Mutating a nanobody against a fibroblast growth factor 6-like protein

The starting design is a nanobody (VHH) modelled against a fibroblast growth factor 6-like protein from Otophysi. Every structure and effect described here is computed, not measured. Both chains are numbered sequentially, without an antibody numbering scheme.

Target: MREKAAIGESNPARRQLLYCRVGIGFHLQIVMNGSVWGVHEPSEYSLLRVFAVRPGIVGICGVKSERYLCMNQEGIAHGMKNFSNECLFKEHMEENHYNTYSSLSTGFFLALSQQGQLRKGKKVGRHQACTHFLPRKPLSH

Starting design: DVQLVESGGGLVQPGGSLRLSCAASESIFKGNAMAWYRQGPGEQRELVAVIVSPTLLIYADSVKGRFTISRDNAKNMVYLLMSNLRPEDTAVYYCNRIDAEPWGQGTQVTVSS

Structure prediction before any mutation:
């Protein structure tokens, strides 16, 4: 891990966990094959890099998997190796200090079910707990 | 070894124009959103412009209307046309695919009155 280089050279990226309070609480993960879901205990795939493209518009990358979170026209999220227009999200802090992430291209929301499974974004809204993600600092470094 | 080569920087008067070029290896360029960043003296590197697709170009507010990003997919080239330059545009300019390392050496742009 090159902590010194990451700290001093770039301001736009944040290494963090994204915690969704739905159900028993889940940390979003993006695994090597691009599947996306939530796990209660953070895994090595739960460490994400959130980087700003401009104020309020972000990309999200799984640090371990090296895949970008992207959402298709159906509202289904998947980890992709290449960054495309489907991988841009509007990051909005709600009144409870959780963030919602909506696809810039469709407006659909990133969401997890009561069981930690990915929900289709076009069936959910910004005021539901399933679309609320809290950025958390990772426990190690 | 040579995966990103920025060029076209120089010394220019305020109000002037420069065109920056970036030659990228195919592995960096093909299928990826390409971006220009800059780092001024004592500042953190900041995103200046990104070309995500032919119809989705995103600019920092400080350069919108003055800078234009473009790409040539046949040549694996990315460009930044800078016009109406200001002293605060002074920086080392870097290109890359979005959110990636490593960085090239960059090209120095100096705007002095």
């Amino acid at each position: 891990m090159r902590e010194k280089a990451a700290i001093g050279e770039s301001n736009p990226a944040r290494r963090q966990l994204l915690y969704c309070r739905v159900g028993i609480g889940f940390h979003l993960q993006i695994v090597m094959n691009g599947s996306v879901w939530g796990v209660h205990e953070p895994s090595e795939y739960s460490l994400l890099r959130v980087f700003a493209v401009r104020p309020g518009i972000v990309g999200i990358c799984g640090v371990k998997s090296e895949r970008y979170l992207c959402m298709n026209q159906e509202g289904i999220a998947h980890g992709m190796k290449n960054f495309s227009n489907e991988c841009l999200f509007k990051e909005h802090m709600e009144e409870n200090h959780y963030n919602t992430y909506s696809s810039l291209s469709t407006g659909f929301f990133l969401a997890l079910s009561q069981q930690g499974q990915l929900r289709k974004g076009k069936k959910v809204g910004r005021h539901q707990a399933c679309t609320h993600f809290l950025p958390r600092k990772p426990l190690s470094h | 070894d040579v995966q990103l080569v920025e060029s076209g920087g120089g010394l220019v008067q305020p109000g002037g124009s420069l065109r920056l070029s970036c030659a990228a290896s195919e592995s960096i360029f093909k299928g990826n959103a390409m971006a220009w960043y800059r780092q001024g003296p004592g500042e953190q590197r900041e995103l200046v412009a990104v070309i995500v697709s032919p119809t989705l170009l995103i600019y920092a507010d400080s350069v919108k209307g003055r800078f234009t990003i473009s790409r040539d997919n046949a040549k694996n080239m990315v460009y930044l046309l800078m016009s109406n330059l200001r002293p605060e545009d002074t920086a080392v300019y870097y290109c890359n695919r979005i959110d990636a390392e490593p960085w090239g050496q960059g090209t120095q742009v100096t705007v002095s009155s």

The binder's CDR3 rests on target Phe51 and Phe83 through Ile98, while Asp99 forms a salt bridge with target Arg49. In CDR2, Val52 and Leu56 lie against target Asn85, and Ile58 against target Val53 and Arg54. That arginine also pairs with the binder's framework Asp61.

The first variant combines L56M in CDR2 with R97K and I98K in CDR3, and the modelled interface deteriorates sharply. No reliable pose emerges. Ile98 lay against two target phenylalanines, where a charged lysine would plausibly be unwelcome, but the three mutations cannot be judged separately.

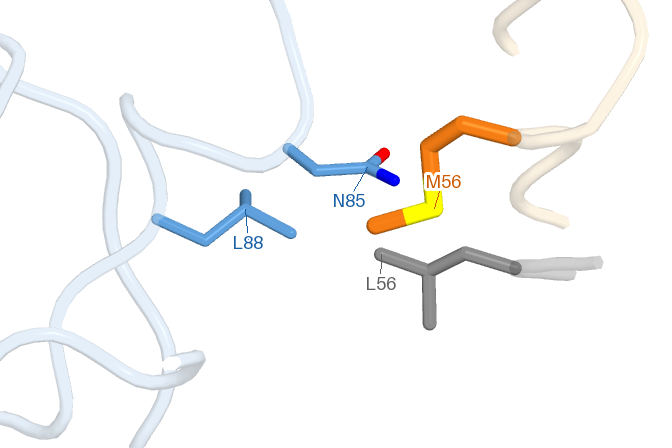
L56M beside target Asn85 and Leu88, with the old side chain gray, the new one orange and target residues blue. Throughout, dashed lines are the polar contacts of just the one model drawn; the description keeps to bonds found in a majority of the models.

A100E, in CDR3, underperforms badly in silico. Ala100 has no stable contact to lose, yet with glutamate the binder cannot be placed with confidence. The contacts do not explain why.

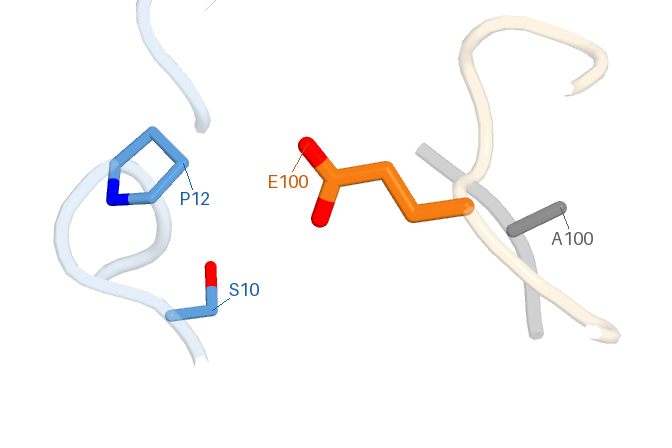
A100E laid onto the parent's pose, near target Ser10 and Pro12.

With I98F, the modelled interface again deteriorates heavily. Ile98 fits against target Phe51 and Phe83 and hydrogen-bonds to target Tyr68 through its backbone, whereas the variant has no dependable pose. Phenylalanine keeps the hydrophobic character but may be too bulky here.

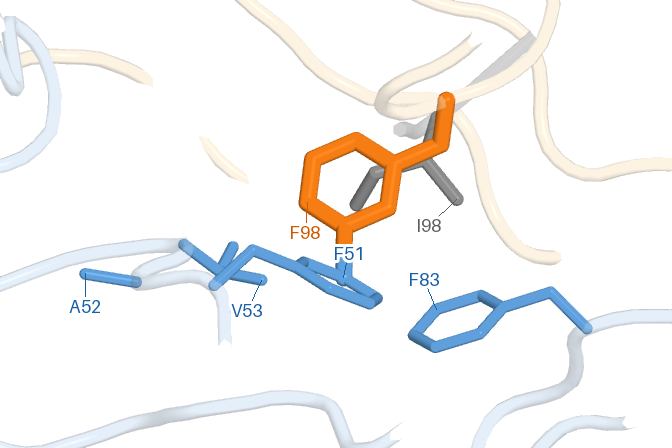
I98F among target Phe51, Ala52, Val53 and Phe83.

The L56F variant underperforms its parent in silico. The ring keeps leucine's contact with target Asn85 and reaches target Leu88 and Leu104. However, the binder shifts, bringing its Trp103 onto target Gly8 while Asp99 stops packing against target Arg49. The new hydrophobic contacts may not repay that rearrangement.

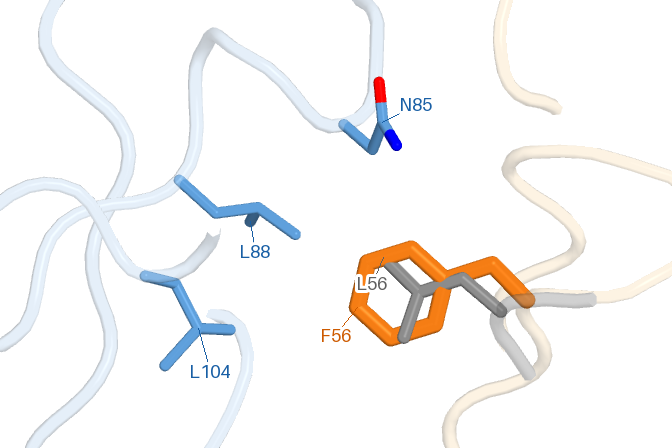
L56F with target Asn85, Leu88 and Leu104.

I98V makes the modelled interface deteriorate. Valine, one carbon shorter, still touches target Phe51, but the pose moves and both the Phe83 contact and the backbone bond to target Tyr68 disappear. Isoleucine appears to fill this space better.

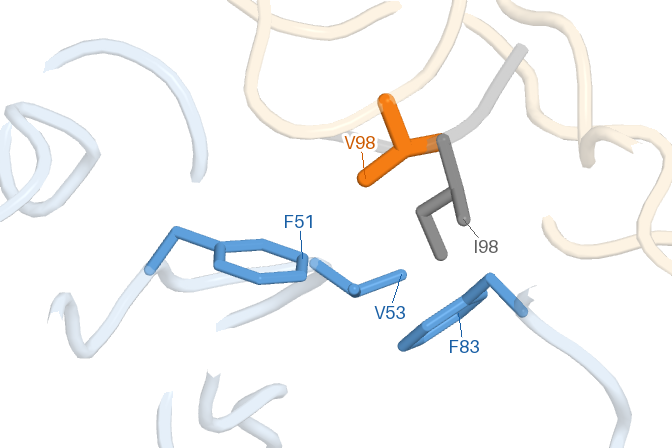
I98V beside target Phe51, Val53 and Phe83.

Together, G31A in CDR1, L56W and R97D underperform by a wide margin in silico. In the parent, Gly31 only grazes target Asn82, Arg97 grazes target Tyr68, and Leu56 meets target Asn85. The variant adds bulk and reverses a charge, and with no trustworthy pose, the cause remains open.

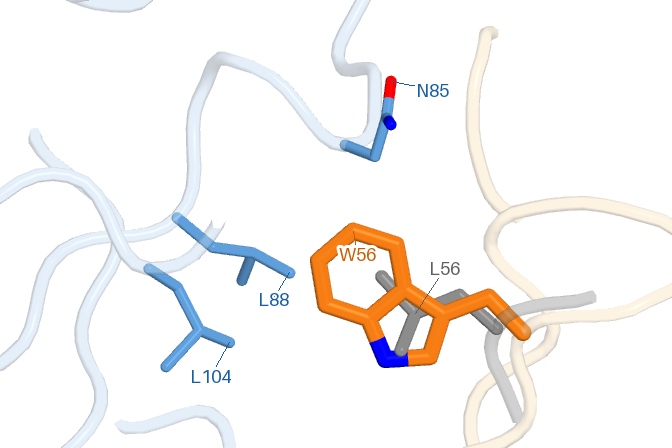
L56W laid onto the parent's pose, near target Asn85, Leu88 and Leu104.

With I58F in CDR2, the modelled interface improves. Phenylalanine keeps the contacts with target Val53 and Arg54 and extends to Ile57 and Leu88, a largely hydrophobic patch that seems to suit a broad ring. The binder resettles, and its Asn32 gains hydrogen bonds to target Asn82 and the Phe83 backbone, although the salt bridge from Asp61 to target Arg54 is lost. This variant becomes the parent sequence.

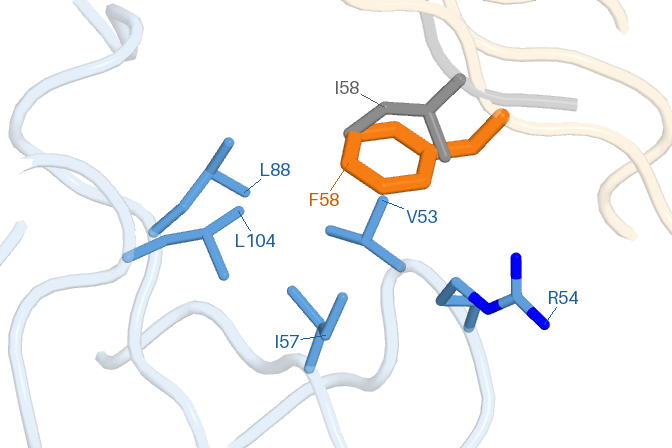
I58F with target Val53, Arg54, Ile57, Leu88 and Leu104.

G31R underperforms this parent in silico. Glycine brushes the target loop from Asn82 to Ser84, while arginine packs against Asn82 alone. Binder Val52 and Leu56 regain loop contacts, but Phe58 loses target Ile57 and Asp99 stops packing against target Tyr68. A long side chain here may disturb how the other loops sit.

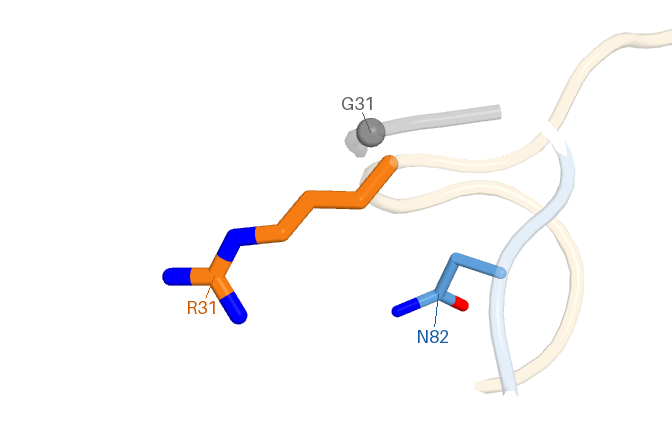
G31R next to target Asn82.

Combining F58I, I98V and D99G causes a large deterioration of the modelled interface. Val98 retains isoleucine's contacts this time, but position 58 no longer reaches target Ile57 and Leu88, and Gly99 cannot form the salt bridge to target Arg49. As the pose shifts, CDR1 also loses backbone bonds to target Phe83. Any of these losses could contribute.

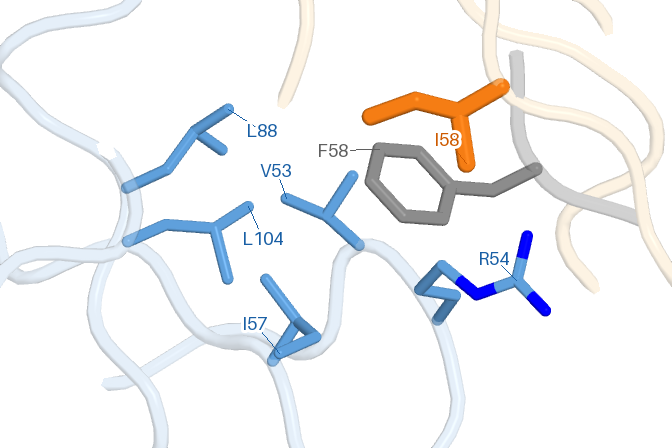
F58I with target Val53, Arg54, Ile57, Leu88 and Leu104.

L56Y falls far short of the parent in silico. Tyrosine adds target Leu104 to leucine's contact with Leu88, but the binder moves. Its Gly31 and Ser53 gain hydrogen bonds, while Asn32 lets go of target Asn82 and Ala33 loses its backbone bond to target Phe83. Accommodating the ring may cost this parent its CDR1 arrangement.

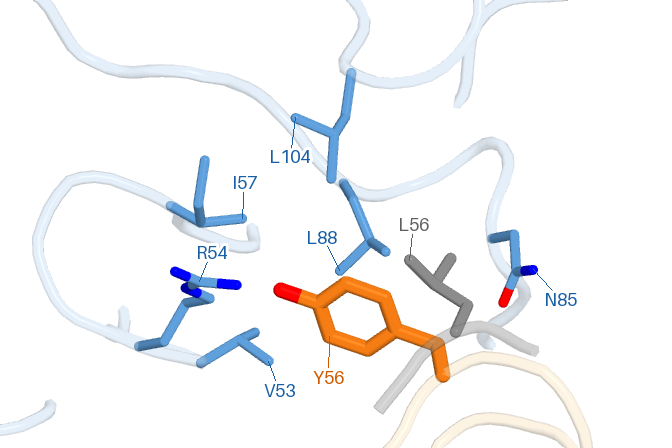
L56Y amid target Val53, Arg54, Ile57, Asn85, Leu88 and Leu104.

The next variant brings together A33P in CDR1 with I98P and A100E in CDR3, and the modelled interface improves. Pro33 packs against target Phe51 and Phe83. Proline has no amide hydrogen to donate, and the backbone bond to Phe83 now comes from Gly31, while Asn32 turns from target Asn82 to Tyr68. Pro98 keeps target Phe51, gives up Phe83, and moves its backbone bond from Tyr68 to Arg49. Glu100 forms salt bridges with target Arg15 and Arg49. Since A100E alone did poorly, the shifted pose may be what makes the acid useful, though no single mutation can take the credit. All three enter the parent sequence.

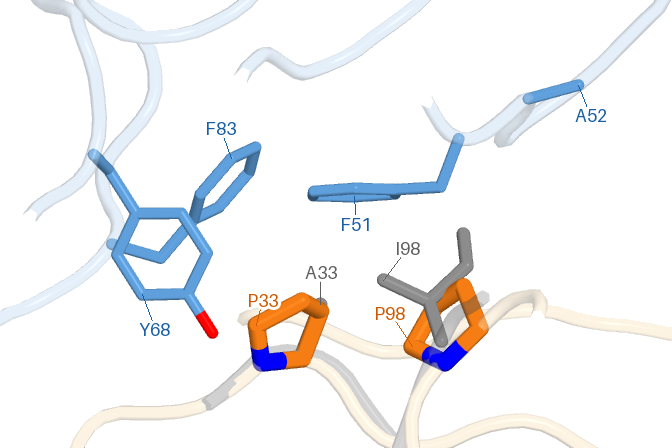
I98P and A33P, with the old binder laid onto the new pose, near target Phe51, Ala52, Tyr68 and Phe83.

L56Y, made on this new parent, outperforms it in silico. Leucine touched target Asn85 and Leu88, whereas tyrosine packs against Arg54, Leu88 and Leu104 and hydrogen-bonds to Arg54. The pose adjusts, so that binder Ser53 and Thr55 bond to target Asn85, while Leu47 and Phe58 leave target Val53. The contrast with the earlier L56Y suggests that tyrosine needs a pose in which it can engage Arg54 and CDR1 is already rearranged. The mutation joins the parent sequence.

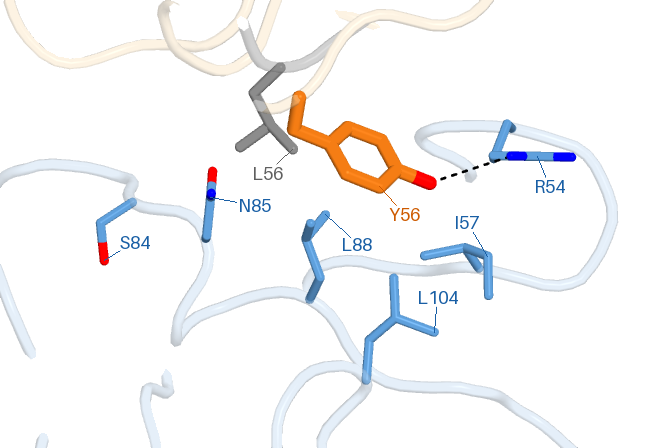
L56Y with target Arg54, Ile57, Ser84, Asn85, Leu88 and Leu104.

With V50L, Y56H and F58Y, all in CDR2, the modelled interface deteriorates severely. The parent's Val50 meets target Val53, and its two rings both pack against target Arg54, but the variant finds no credible pose. Crowding from leucine, histidine's shorter reach or the added hydroxyl at 58 could each be responsible.

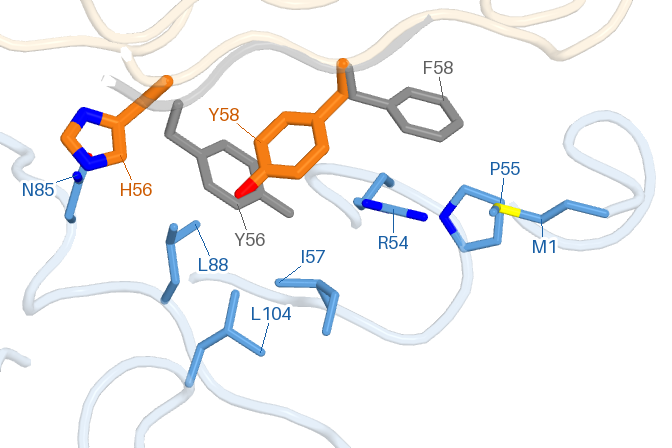
Y56H and F58Y laid onto the parent's pose, near target Met1, Arg54, Pro55, Ile57, Asn85, Leu88 and Leu104.

G31P underperforms in silico. Proline packs against target Asn82 but loses glycine's backbone hydrogen bond to target Phe83. As with arginine, a side chain at this spot seems a poor exchange for glycine's flexibility and close approach.

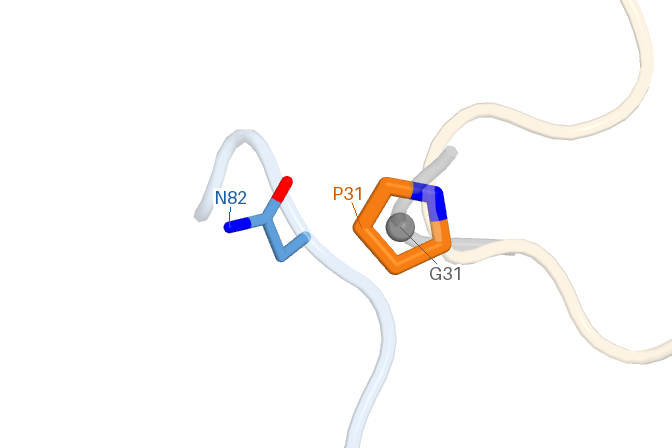
G31P next to target Asn82.

For P33M, the deterioration of the modelled interface is large. Methionine keeps proline's contact with target Phe83 and adds Phe51, but the pose shifts. The contacts alone do not account for the result, though proline's rigidity may help hold CDR1 in shape.

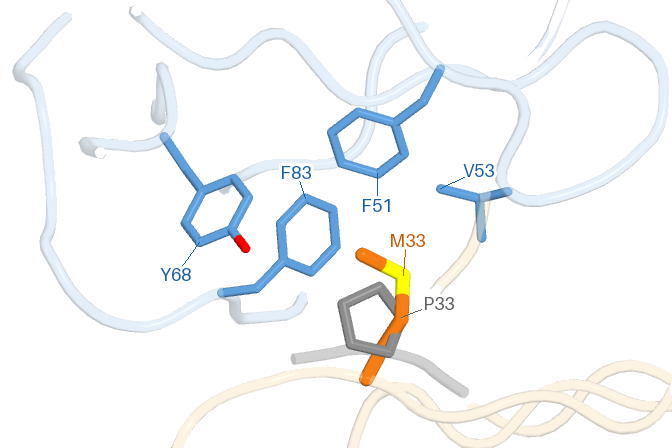
P33M among target Phe51, Val53, Tyr68 and Phe83.

The best design carries A33P, L56Y, I58F, I98P and A100E. It far outperforms the starting design in silico, and its interface is predicted with confidence.

Final design: DVQLVESGGGLVQPGGSLRLSCAASESIFKGNPMAWYRQGPGEQRELVAVIVSPTYLFYADSVKGRFTISRDNAKNMVYLLMSNLRPEDTAVYYCNRPDEEPWGQGTQVTVSS

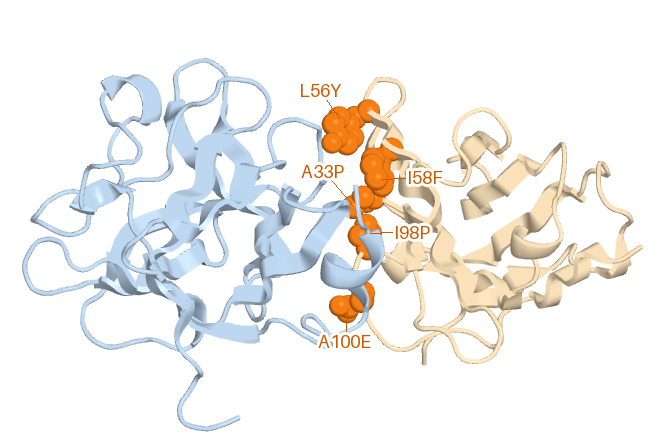
The final complex, with the target pale blue, the binder pale orange and side chains that differ from the start as orange spheres.

Against this target, the predictions favor a compact CDR1 at the Phe83 loop. Binder Gly31 supplies a backbone bond, Asn32 bonds to target Tyr68, and Pro33 packs against Phe83 alongside Val52. In CDR2, they favor aromatic rings around target Arg54, with Phe58 also meeting Pro55 and Tyr56 adding a hydrogen bond and reaching Leu88 and Leu104. The small hydroxyl side chains of binder Ser53 and Thr55 suit target Asn85, while Val50 covers target Val53, and framework Tyr37 and Leu47 rest on the target's helical Ile7. In CDR3, the favored design has an acid facing target Arg49, supplied by Glu100 after Pro98, with Asp99 lying against target Phe51 and Ala52.

The predictions disfavor arginine or proline at binder position 31, methionine at 33, and phenylalanine or valine in place of the original Ile98. They also caution against treating residues independently, since Tyr56 and Glu100 each do poorly in an earlier setting and appear in a better design only once the loops sit differently.